Student: The target is a phage head-tail adapter protein from Sphingobium: MGMPVADLAAIHAAFADPVVYTGAGLTAAPLTAICSDVPADAFLGAGATARHISFEFRASDLPSAPGKGDIIVHDGVNWSVIDIVRRRDIAAWSLSVEKAL

The starting binder is a nanobody: EVQLVESGGGLVQAGESLRLSCAASGSTFGIDVMGWYRQPPGKQREGVAAILSDGTPVYAESVKGRFAISKANAKNTVYLQMNSLRPEDTAVYYCKVRKPTRSYWGQGTQVTVSS

Here is the predicted structure of the unmutated complex.
Amino acid sequence: MGMPVADLAAIHAAFADPVVYTGAGLTAAPLTAICSDVPADAFLGAGATARHISFEFRASDLPSAPGKGDIIVHDGVNWSVIDIVRRRDIAAWSLSVEKAL
Amino acid sequence: EVQLVESGGGLVQAGESLRLSCAASGSTFGIDVMGWYRQPPGKQREGVAAILSDGTPVYAESVKGRFAISKANAKNTVYLQMNSLRPEDTAVYYCKVRKPTRSYWGQGTQVTVSS
Repeated sequence: MGMPVADLAAIHAAFADPVVYTGAGLTAAPLTAICSDVPADAFLGAGATARHISFEFRASDLPSAPGKGDIIVHDGVNWSVIDIVRRRDIAAWSLSVEKAL
Repeated sequence: EVQLVESGGGLVQAGESLRLSCAASGSTFGIDVMGWYRQPPGKQREGVAAILSDGTPVYAESVKGRFAISKANAKNTVYLQMNSLRPEDTAVYYCKVRKPTRSYWGQGTQVTVSS
């Protein structure tokens, strides 16, 4: 589904949080991303995947494709990208993460 | 630091209305977006409604036409009027405010809609 660009921008402005991004040609760049927090799936087992955290970035905010190992700082917590999905229907990247050490 | 106090949750029957309130206190200068998220049972937290710095409301598609967001004039208070409630609206509702450098969350208030 292709939503109008103005609607996508308003939705992002309303729901996205400030983050700091490193990767895709950026170094510690201030961006915004919509954070999702998903409970662990019973199929995947308890504990090891208790929370599934992802960040949705507008594709226009990244100069090139994100990569595994890119760093997202959100609310003082460092996250490392572990999976990447391109969402062309909403002109975005959905990045699954784990805590970085 | 910003502290958020939510109120107005409860148990209602389908078709009824509730009004949620969230008062912000502390370092409230510079808040540019105020809004509401919800976490339904067993599901991820999702955006419900927000009011931008210019007063423009934004709604999730599932609540358009039923929910109305507003804020008080002197405001550090955002409201969510929830009409025509459905069992699917059952969730913990969280207030969130945004400053350019970070966001702040409330503790959440339970809304339960029985059929």

Where do they meet?

Tutor: At the target's alanine-rich helix from Ala10 to Phe15, the following Ala16, Asp17 and Pro18, and nearby Val38 and Asp75. Numbering runs sequentially along each chain, without an antibody scheme. All structures and outcomes here are predictions rather than measurements, so they may be mistaken.

Student: What do the binder mutations V33Q and R98Y do?

Tutor: The mutant is far inferior to the start by the score. Originally, Val33 in CDR1 rests against target Ala14, while Arg98 in CDR3 hydrogen-bonds to the target backbone at Ala13 and Ala16 and lies against Pro18. The mutant has no reliable placement.

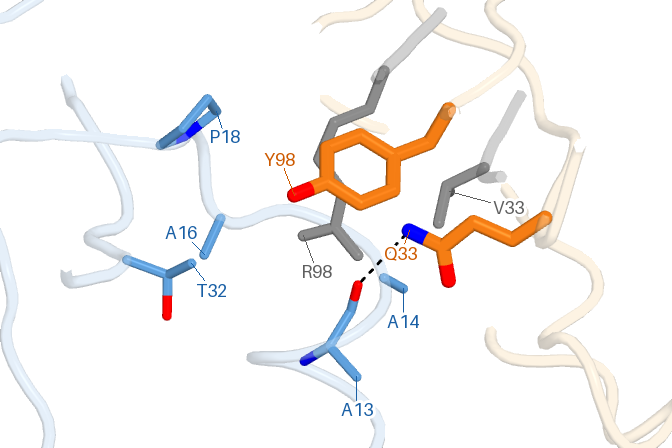
V33Q and R98Y near target Ala13, Ala14, Ala16 and Pro18, with old side chains gray, new ones orange and target residues blue. Here and below, any dashes link polar atoms that lie close in one sampled model; the text goes by what most predictions agree on, which may be fewer bonds.

Student: And R98D alone?

Tutor: Far inferior by the score, with no dependable pose. Arginine can donate hydrogen bonds to backbone carbonyls at the helix's end. Aspartate cannot, which probably removes an anchor.

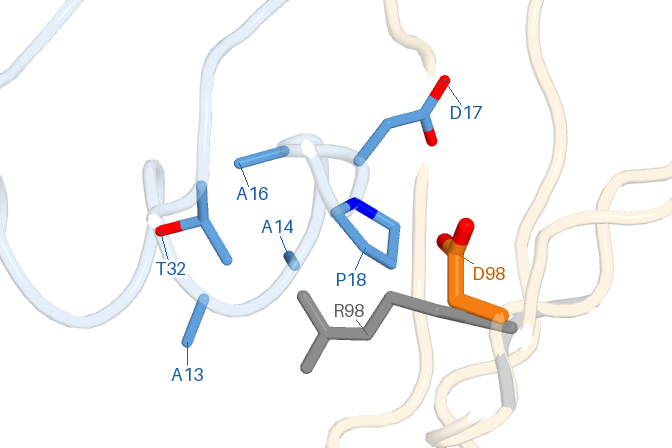
R98D overlaid on the earlier pose, near target Ala13, Ala16 and Asp17.

Student: K96R with R98Y?

Tutor: By the score, this pair is far inferior, and its placement is uncertain. It alters both Arg98 and Lys96, which forms a salt bridge with target Asp17, so their effects cannot be separated.

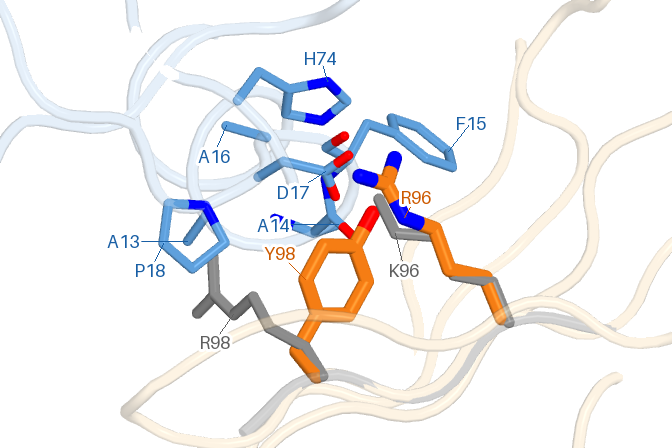
K96R and R98Y overlaid on the earlier pose, near target Ala13, Ala16 and Asp17.

Student: V33I with V58I?

Tutor: About level by the score, so the start remains the working design. Ile33 only grazes the helix, and Ile58 in CDR2 keeps valine's contacts with target Ala10 and Ala14 but loses Ile11. The binder shifts, and its Gln39 gains a hydrogen bond to target Asp37's backbone.

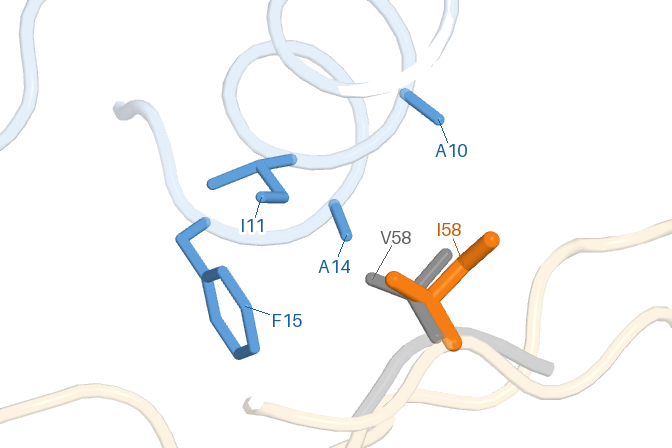
V58I beside target Ala10, Ile11 and Ala14.

Student: What about Y59D with T101I?

Tutor: This mutant is superior by the score and becomes the working design. Asp59 in CDR2 brushes target Ile11, where tyrosine has no lasting contact. Ile101 in CDR3 grazes target Pro18, as threonine does, and also Asp75. Such light contacts do not explain the gain.

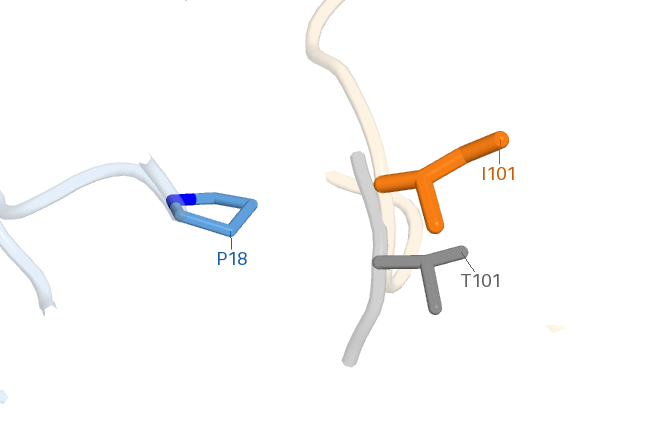
T101I beside target Pro18.

Student: L52N?

Tutor: It is inferior by the score. Leu52 in CDR2 covers target Ala13 and Ala14, whereas asparagine makes no stable contact, probably being too polar for those methyl groups. The binder shifts, losing packing at Gln44 and Ala50 and Arg98's bond to target Ala13, while its Glu61 approaches the like-charged target Asp7.

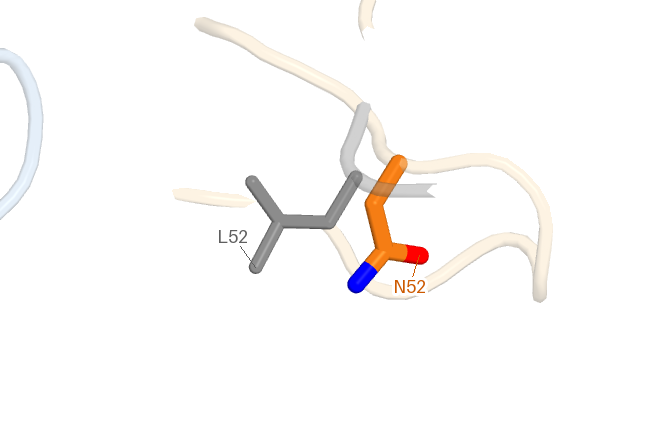
L52N, with the old binder overlaid on the new pose.

Student: S103T?

Tutor: Superior by the score, and carried forward. Ser103 in CDR3 hydrogen-bonds to target Asp17. Threonine instead packs against Asp17 and bonds to target Asp75 through both side chain and backbone. Its extra methyl group plausibly adds packing while orienting the hydroxyl.

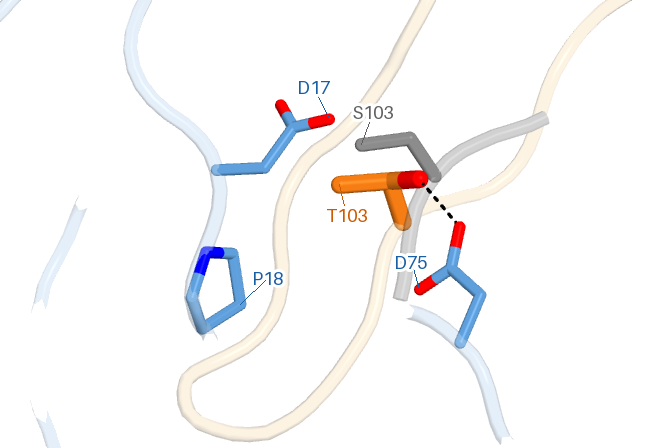
S103T near target Asp17, Pro18 and Asp75.

Student: V33I with T103N?

Tutor: The result is far inferior by the score. Ile33 skims the helix, as valine now does. Asn103 hydrogen-bonds to target Asp17 but gives up Asp75, and binder Arg98 loses target Ala13 and Pro18. These CDR3 losses may explain the drop.

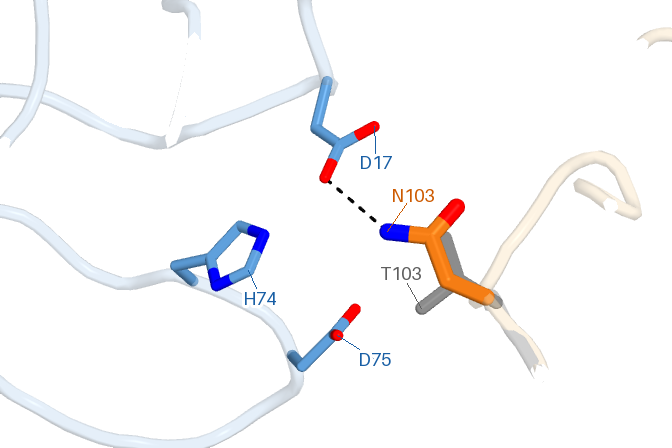
T103N near target Asp17 and Asp75, with the old binder overlaid on the new pose.

Student: V33K with T103R?

Tutor: Far inferior by the score, and no trustworthy pose emerges. Long, positive side chains may fit poorly where valine skims the helix and threonine nestles against target Asp17 and Asp75, despite those acids' opposite charge.

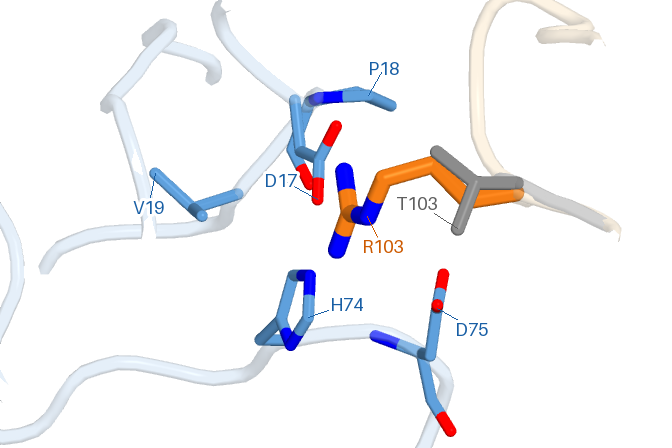
T103R overlaid on the earlier pose, near target Asp17 and Asp75.

Student: How does V33I fare with V58W?

Tutor: That mutant is far inferior by the score and cannot be placed reliably. Val58 sits against target Ala10 and Ala14, where tryptophan may be too bulky. V33I is tolerated alongside V58I, though in an earlier background.

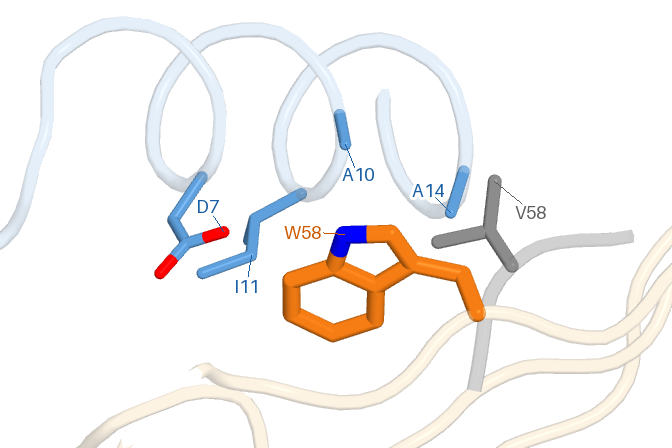
V58W near target Ala10, Ile11 and Ala14.

Student: R98G with R102F?

Tutor: By the score it is far inferior, with an uncertain pose. Glycine has no side chain to replace Arg98's bonds to the target backbone. Binder Arg102 only brushes target Pro18 and Asp75 in the working design, so its loss may matter less.

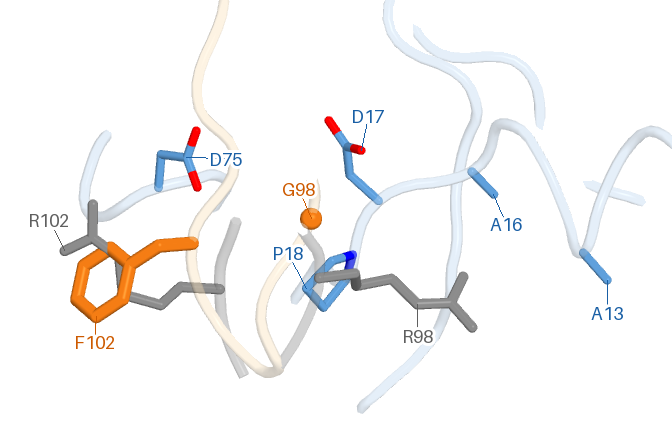
R98G and R102F near target Ala13, Ala16, Pro18 and Asp75.

Student: R98S with T103Y?

Tutor: Also far inferior by the score. Ser98 makes no lasting contact, presumably being too short to reach arginine's partners. Tyr103 lies against target Asp17 and Pro18 but lacks threonine's bonds to Asp75.

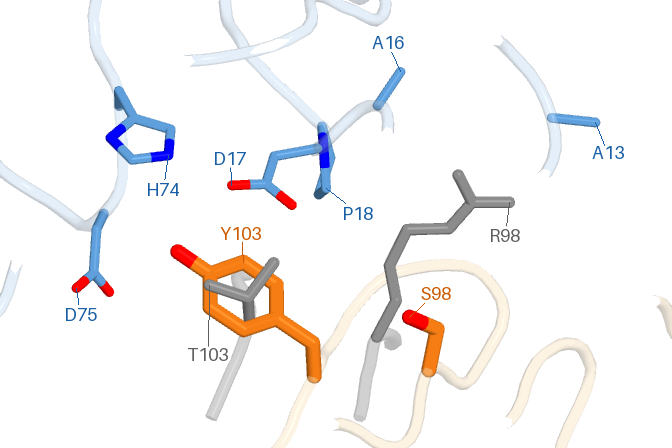
R98S and T103Y near target Ala13, Asp17, Pro18 and Asp75.

Student: L52I with R98G?

Tutor: The pair proves far inferior by the score, without a credible pose. Isoleucine reshapes the side chain covering target Ala13 and Ala14, but losing Arg98's hydrogen bonds seems the likelier cause, since every mutant replacing it fares badly.

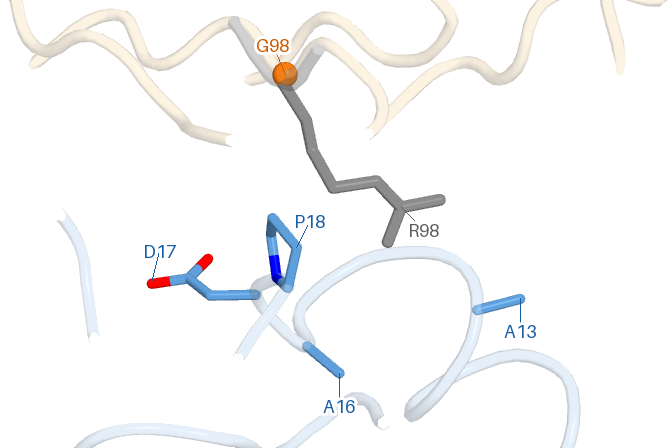
R98G overlaid on the earlier pose, near target Ala13, Ala16 and Pro18.

Student: I101E with T103S?

Tutor: Inferior by the score. Glu101 grazes target Pro18 just as isoleucine does. Ser103 returns to hydrogen-bonding with target Asp17 and forfeits Asp75, consistent with threonine's earlier advantage.

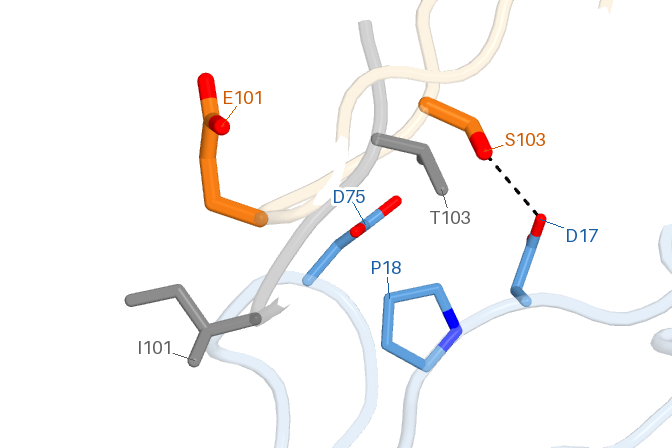
I101E and T103S near target Asp17, Pro18 and Asp75.

Student: K99L with I101D?

Tutor: Together they are superior by the score, and both join the working design. These CDR3 positions touch target Pro18 only lightly, before and after. The loop becomes more negative, but the contacts neither explain the gain nor single out a mutation.

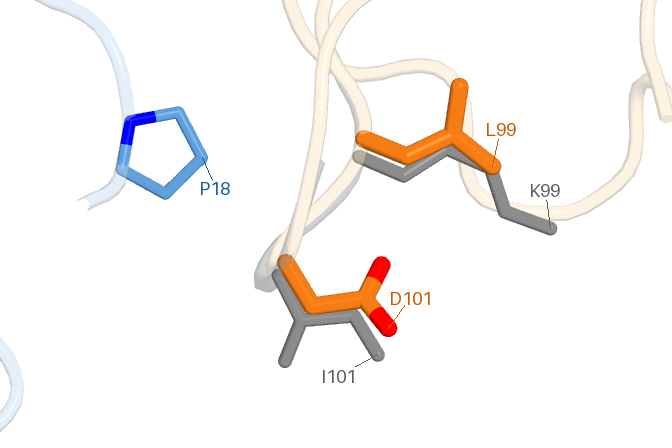
K99L and I101D beside target Pro18.

Student: T103P?

Tutor: This one is far inferior by the score. Proline still packs against target Asp17, and binder Val58 gains contact with target Ile11, but the bonds to target Asp75 vanish. Proline has neither a hydroxyl nor a backbone NH, which likely accounts for the loss.

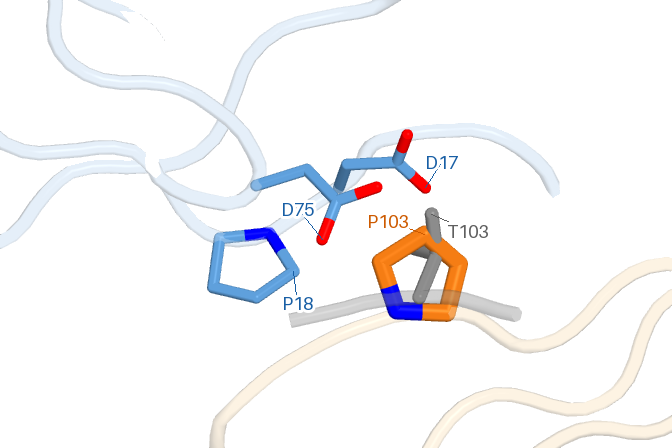
T103P near target Asp17, Pro18 and Asp75.

Student: L99I?

Tutor: Far inferior by the score. Both side chains merely brush target Pro18, so the contacts offer no explanation. Isoleucine's branching near the backbone might disturb CDR3.

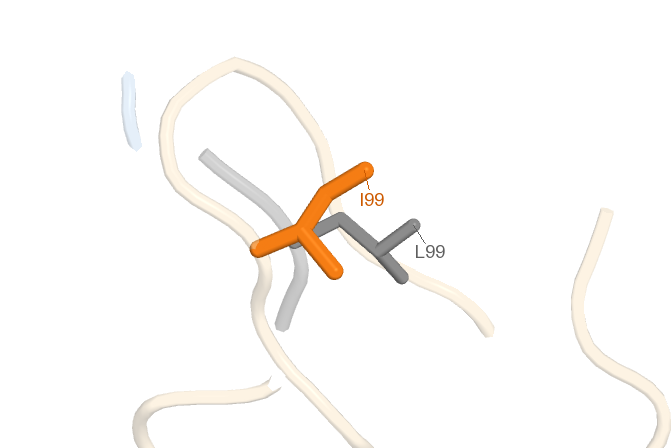
L99I in close-up.

Student: What about V33K with A50L?

Tutor: By the score, the mutant is far inferior to the working design, and its pose is unreliable. Ala50 in CDR2 fits against target Ala14 and Phe15, where leucine may lack room. Lysine brings a charge to where Val33 skims the nonpolar target Ala13 and Ala14. Either mutation, or both, could be responsible.

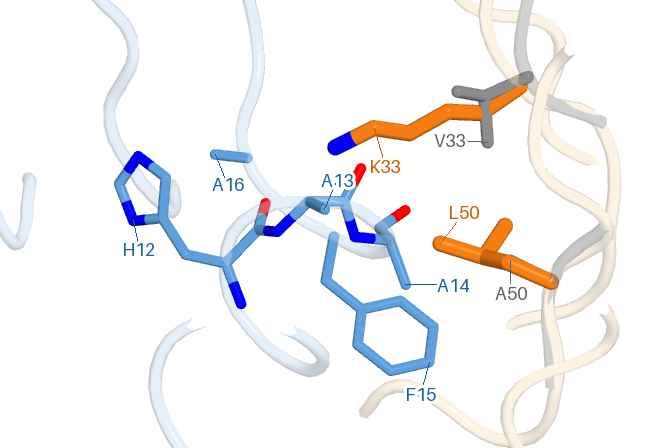
V33K and A50L overlaid on the earlier pose, near target Ala13, Ala14 and Phe15.

Student: Which design is best overall?

Tutor: The one carrying Y59D, K99L, T101D and S103T. It is far superior to the start by the score, with a confidently predicted interface: EVQLVESGGGLVQAGESLRLSCAASGSTFGIDVMGWYRQPPGKQREGVAAILSDGTPVDAESVKGRFAISKANAKNTVYLQMNSLRPEDTAVYYCKVRLPDRTYWGQGTQVTVSS

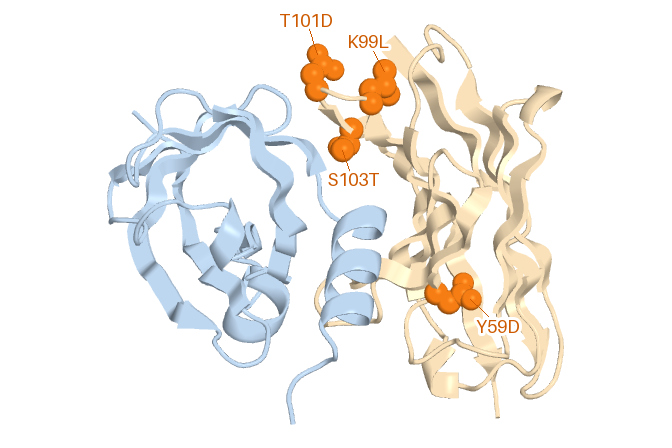
The final complex, with the target pale blue, the binder pale orange and changed side chains as orange spheres.

Student: So what does this target want from a binder?

Tutor: The predictions favor modest hydrophobic side chains over its helix: binder Ala50, Leu52 and Val58 gather around target Ala14. In the framework, Tyr37 packs against target Phe15 and bonds to its backbone, while Gln44 meets target Val38, though neither is varied here.

Beyond the helix, they favor precise polar contacts from CDR3: Lys96 pairing with target Asp17, Arg98 bonding to the target backbone at Ala13 and Ala16, and Thr103 engaging target Asp17 and Asp75. Leucine is preferred to isoleucine at binder position 99, for unclear reasons.

They disfavor replacing the binder's Arg98 or Thr103, or putting asparagine at 52. Lysine at 33 and bulky residues at 50 or 58 also look risky, though that evidence comes only from paired mutations.